# A minibinder against a CbrC family protein

The starting design was a 92-residue minibinder that laid its third and fourth strands, its second helix and nearby loops against a largely helical surface of the target, a CbrC family protein from Planctomycetia. All structures and binding outcomes described here were computed, and none was measured.

Target sequence: MGTIFRYIDDSILPHYVEKEKHCQVCEQEKPQYQIYIDIEFEDSVEQYFSACAECIRKIPLRYFSPKDDEGIIQQLVNQHHPKGTKSASQRFAMMVNICDEYRRTPRLPNFIQHDDWPHCCGDFAEFIGDAGETFFGPYHEFEWWGPENDGALEYGLEGMIGGEDRVSLFRCLACEKKYWTFQCT

Starting design: MYVAKVKYGENNELNAEVEANSLEEAIEKAKEKIREFFEKRGRSTSDLIQMILYDEEENAYIVGYMFAEDYYKSEDPEKVPLIEVTIRELGQ

The centre of the interface was hydrophobic. Binder residues M51, L53, I62, M66 and L82 surrounded target F92, while binder I49 and Y71 covered target V96. Polar contacts ringed this patch: binder D47 formed a salt bridge with target R62, and hydrogen bonds joined binder Y71 to target N97, binder Y72 to target D100 and R104, and binder E78 to target Q90. In each round, a script made replacements in the running best, and the variant was compared with that design.

## The binder's sheet and the loop facing target Q90

In round 1, Y to F at position 65, in the fourth strand, was predicted to favor binding. Neither ring made steady contact with the target, and binder Y71 lost its hydrogen bond to target N97, so the contacts did not explain the gain. The variant became the running best.

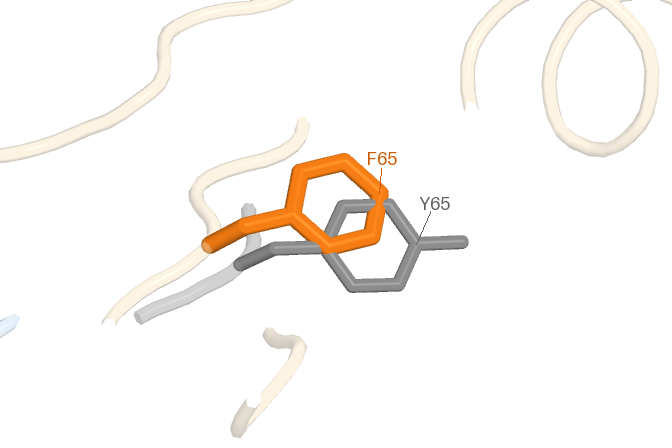
Y to F at position 65, with the old side chain gray and the new one orange; target residues, blue in close-ups, are too distant to appear. Dashes in these pictures mark polar contacts in a single prediction; the text counts only contacts that most of the models share.

Round 2 combined I to V at position 49 with E to R at position 78, and the target was predicted to be held far more weakly. No reliable bound arrangement emerged. Valine shortened a strand residue that had rested against target L61 and V96, while arginine reversed the charge of the loop residue bonded to target Q90. This round could not separate their effects, and both were discarded.

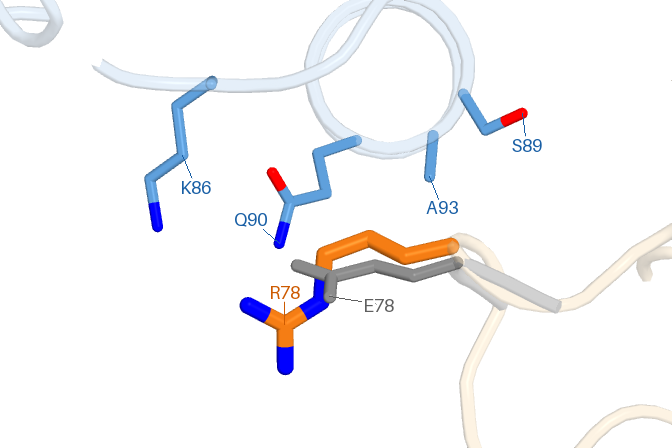
E to R at position 78, laid onto the earlier design's pose, with target K86, S89, Q90 and A93.

With M to F at position 51 and Y to H at position 54 in round 3, affinity was expected to decrease sharply. The binder could not be placed with confidence, and the pair was dropped. In the third strand, M51 had lain among target E70, I73, F92, M95 and C99, whereas Y54 had only grazed target Q74. A rigid ring may have fitted poorly where flexible methionine had sat, although neither replacement was tested alone.

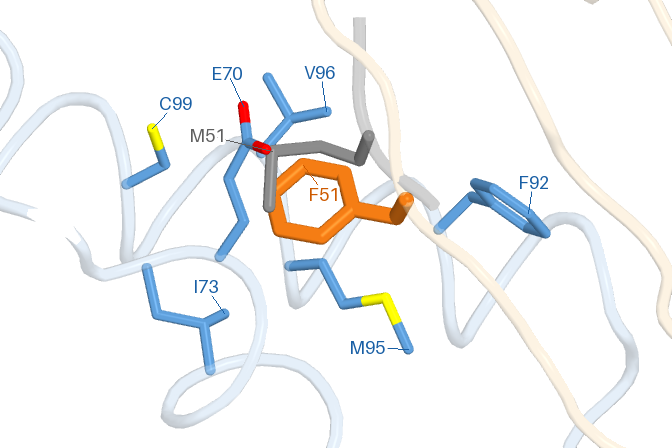
M to F at position 51, with target E70, I73, F92, M95, V96 and C99.

The round 4 variant, E to Y at position 78, was computed to be affinity-lowering and was not kept. Tyrosine lay against target Q90, A93 and M94 but lacked glutamate's hydrogen bond to Q90. The broader contact apparently did not compensate for that polar interaction.

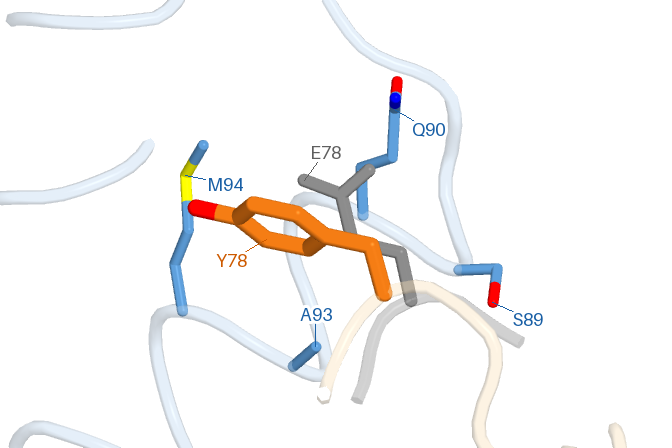
E to Y at position 78, with target S89, Q90, A93 and M94.

## The binder's second helix and the adjoining loop

Round 5 made Q to N at position 50 and Y to E at position 72, and binding was predicted to be far poorer. Position 50 only brushed target E70 with either side chain. Binder E72 reached target P60 and formed a salt bridge with target R62, but gave up the tyrosine's hydrogen bonds to target D100 and R104. Other contacts shifted too, including loss of the bond from binder E78 to target Q90. Removing the tyrosine seemed the likelier cause, and neither replacement was retained.

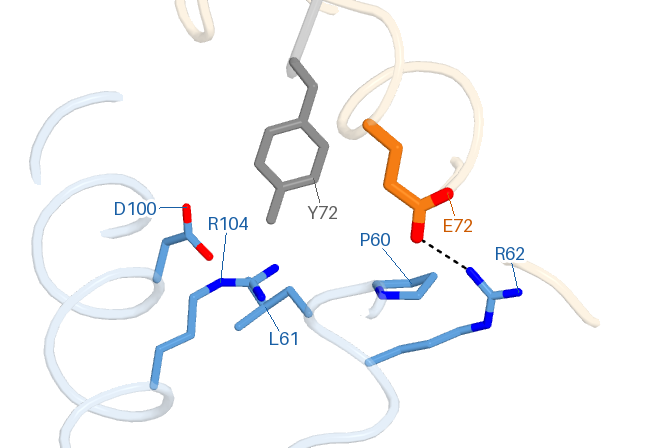
Y to E at position 72, with target P60, L61, R62, D100 and R104.

In round 6, E to R at position 78 on its own strongly disfavored modelled binding and was set aside. Arginine lost the hydrogen bond and close contact with target Q90, and scarcely reached target A93. As with tyrosine, the missing bond was a plausible cause. This replacement could therefore have sufficed for the decline in round 2.

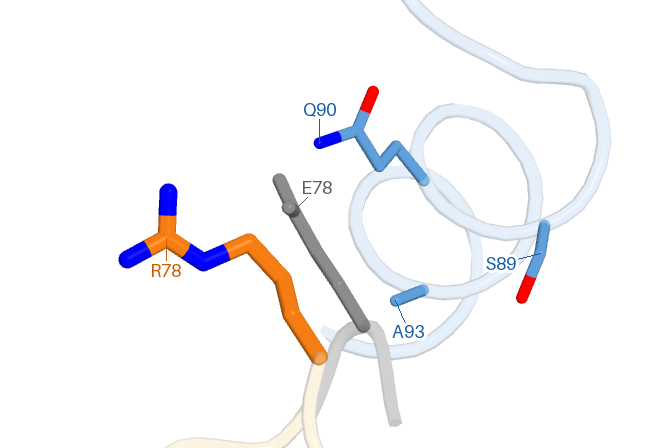
E to R at position 78, with target S89, Q90 and A93.

After Y to R at position 71 and L to A at position 82 in round 7, the binder was expected to hold the target far more weakly. It had no dependable bound structure and was not kept. Binder Y71 had covered target V96, and binder L82 had flanked target F92, so introducing a charge and shortening a side chain may together have eroded the hydrophobic centre.

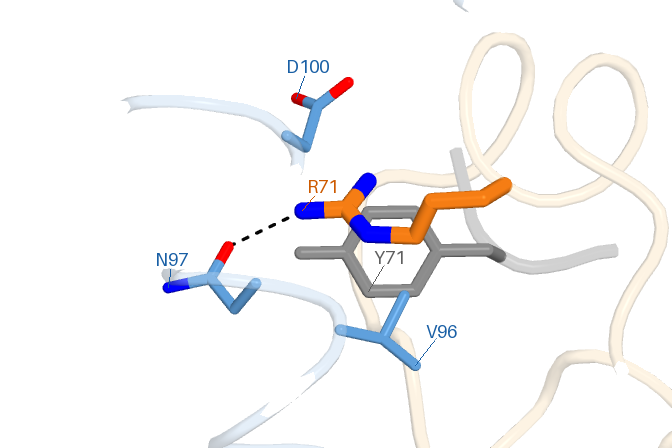
Y to R at position 71, with target V96, N97 and D100.

Round 8 introduced I to W at position 52, Y to L at position 54, M to L at position 66 and Y to W at position 71, and predicted affinity fell steeply. The original residues had met target E70, Q74 (marginally), F92 with A93, and V96, respectively. The bulky tryptophans may have been hard to accommodate, but without a credible model of the complex the cause remained open. The running best was unchanged.

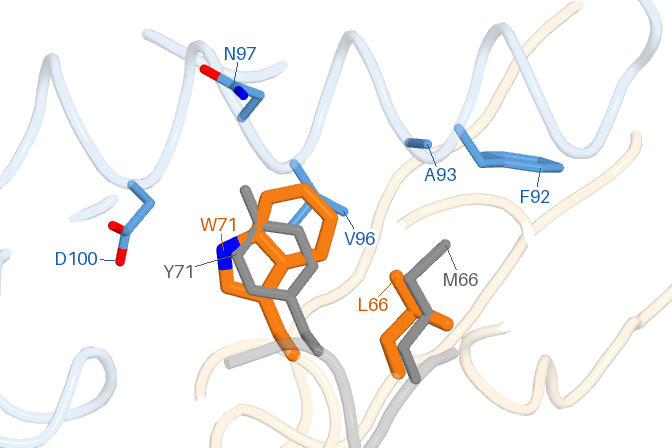
Y to W at position 71 and M to L at position 66, with target F92, A93, V96, N97 and D100.

## The rim of the interface

The round 9 variant carried V to I at position 6, I to K at position 52, M to I at position 66 and V to I at position 80, and was computed to be affinity-enhancing. Position 6 still had no steady target contact. Binder K52 touched target E70 more lightly than isoleucine had, and binder I66 kept target F92 but lost A93. Backbone hydrogen bonds appeared between binder I80 and target S89 and between binder Y54 and target Q74, while binder Y71 regained its bond to target N97. These bonds may have outweighed the reduced packing, though no single replacement could be credited. All four were carried forward.

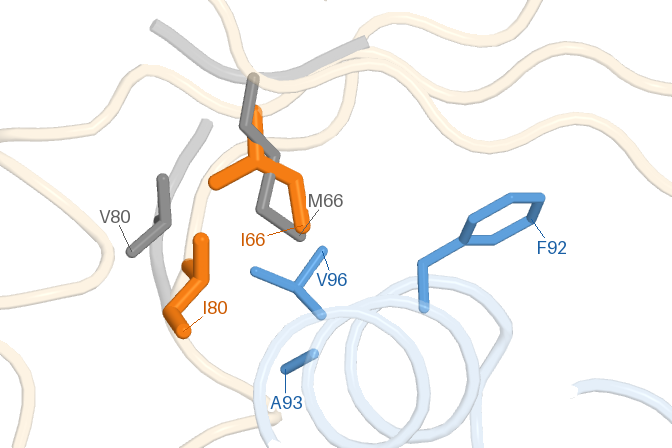
M to I at position 66 and V to I at position 80, with target F92, A93 and V96.

When round 10 made D to S at position 47, E to Q at position 58, Y to F at position 72 and E to A at position 78, binding was predicted to be much poorer. No trustworthy complex resulted, and the set was dropped. Binder D47 had by then only skimmed target R62, and binder E58 had no steady partner. The other replacements seemed more consequential: phenylalanine lacked the hydroxyl for bonding to target D100 and R104, and alanine removed most of the side chain facing target Q90.

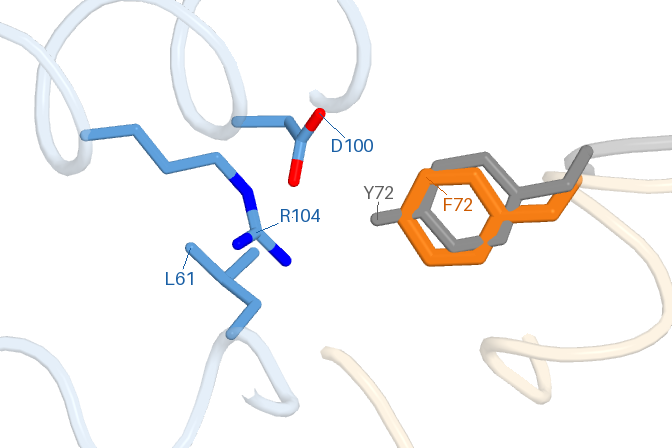
Y to F at position 72, with target L61, D100 and R104.

In round 11, D to Y at position 55, in the third strand, was predicted to disfavor binding strongly. Aspartate had formed a salt bridge with target K83, whereas tyrosine made only glancing contact with target R91. Binder E58 took over from binder E57 as a partner for that lysine, apparently without making up the loss. Aspartate was retained.

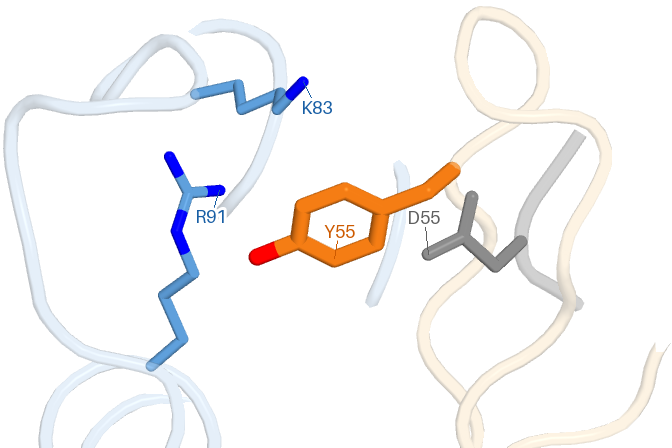
D to Y at position 55, with target K83 and R91.

## The strands over target F92

Round 12 paired M to Y at position 51 with I to M at position 62, and the modelled hold on the target became far weaker. Both original residues had contacted target F92. The variant could not be positioned reliably and was discarded. The result echoed round 3 in suggesting little room for a ring at position 51, although a second replacement again obscured the cause.

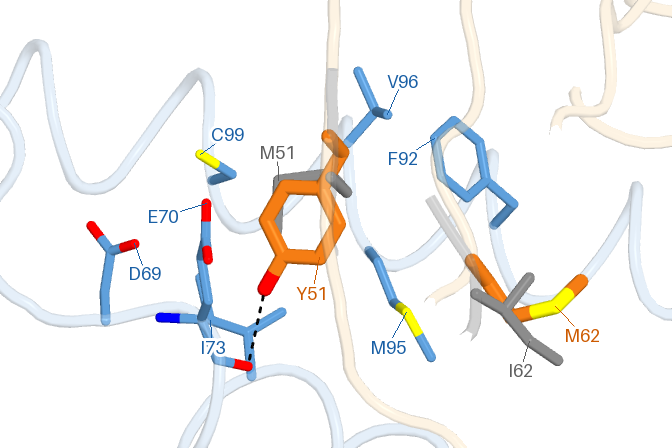
M to Y at position 51 and I to M at position 62, with target residues including E70, I73, F92 and M95.

With I to V at position 49, L to M at position 53, E to D at position 78 and E to N at position 84 in round 13, affinity was expected to decrease greatly. Binder V49 kept target V96 but lost L61, binder M51 lost target I73, and position 84 lost a faint contact with target A88. Binder M53 preserved leucine's partners, and binder D78 hydrogen-bonded to target S87 and Q90. Looser hydrophobic packing was thus a possible explanation, and bonding to Q90 was evidently not sufficient. None of the four was kept.

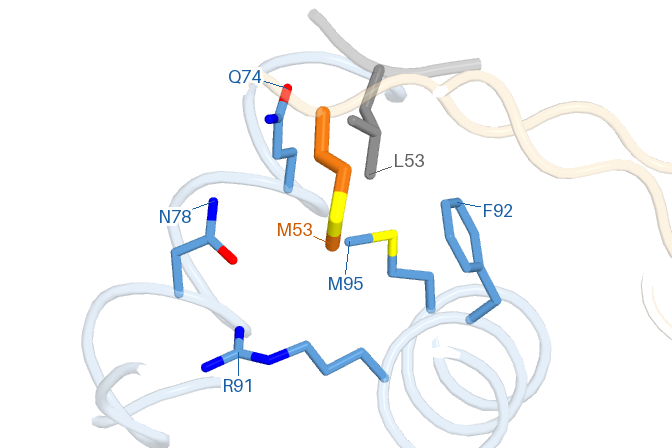
L to M at position 53, with target Q74, N78, R91, F92 and M95.

The round 14 variant, M to Q at position 51 with I to M at position 66, was computed to be strongly affinity-enhancing and became the running best. Binder Q51, unbranched like methionine but polar, stayed against target F92 and M95, gained V96, and left E70, I73 and C99. The restored binder M66 spanned target S89, F92 and A93, where isoleucine had reached only F92. The backbone bond of binder Y54 moved from target Q74 to N78, and binder E58 replaced E57 opposite target K83. Flexible side chains may have let the sheet settle more favorably, but their separate contributions were unresolved.

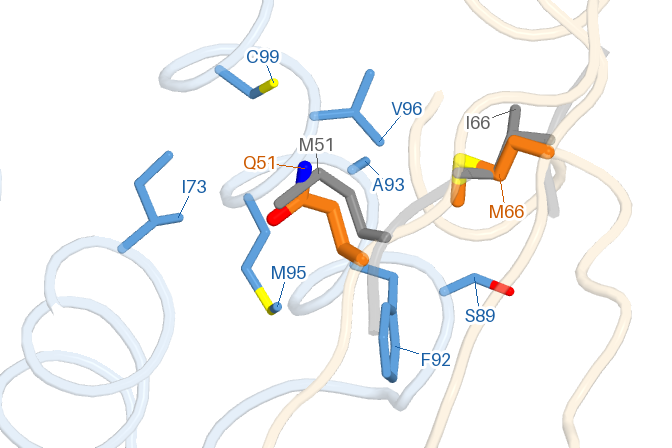
M to Q at position 51 and I to M at position 66, with target residues including S89, F92, A93, M95 and V96.

Round 15 made G to A at position 64, M to F at position 66, E to D at position 78 and P to E at position 81, and binding was predicted to be far poorer. No convincing complex was obtained, and the set was rejected. Added bulk at positions 64 and 66 may have crowded target F92. Alternatively, shortening the partner of target Q90 and removing a proline, itself without steady target contact, may have disturbed the loop.

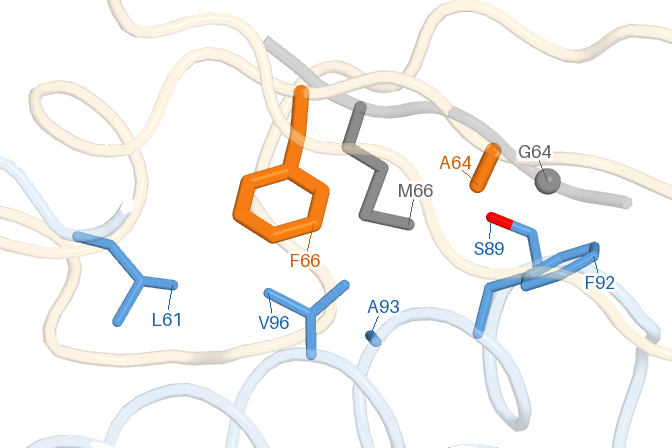
M to F at position 66 and G to A at position 64, with target L61, S89, F92, A93 and V96.

## The interface as a whole

The best design came from round 14 and was predicted to bind far better than the start. It carried V to I at positions 6 and 80, M to Q at position 51, I to K at position 52 and Y to F at position 65.

Final design: MYVAKIKYGENNELNAEVEANSLEEAIEKAKEKIREFFEKRGRSTSDLIQQKLYDEEENAYIVGFMFAEDYYKSEDPEKIPLIEVTIRELGQ

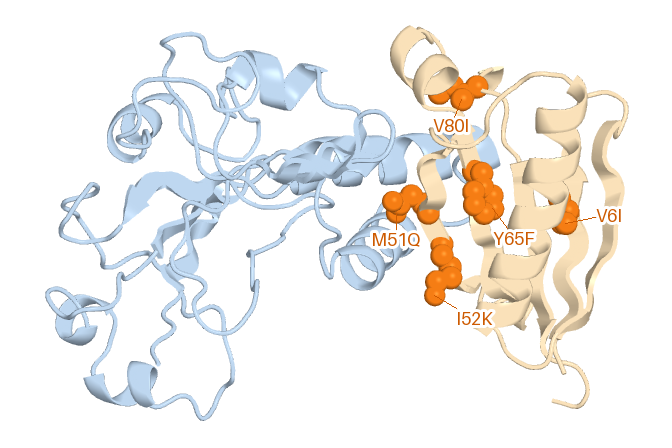
The final complex, with the target pale blue, the binder pale orange and side chains that differ from the start as orange spheres.

The predictions favored a binder that covered target F92 and V96 with aliphatic side chains at positions 49, 53, 62, 66 and 82, with glutamine at 51 and methionine at 66 as the best pairing tried. Around this centre, they favored tyrosines at 71 and 72 for hydrogen bonds to target N97, D100 and R104, glutamate at 78 for target Q90, and aspartate at 55 for target K83. Salt bridges from binder D47 and E58, and backbone bonds at binder positions 54 and 80, completed the rim.

The clearest replacements to avoid, each tested alone, were tyrosine at 55 and arginine or tyrosine at 78. Aromatic rings at 51, shorter side chains at 49 or 82, and loss of either helix tyrosine were also disfavored in the predictions, but only in combination with other changes.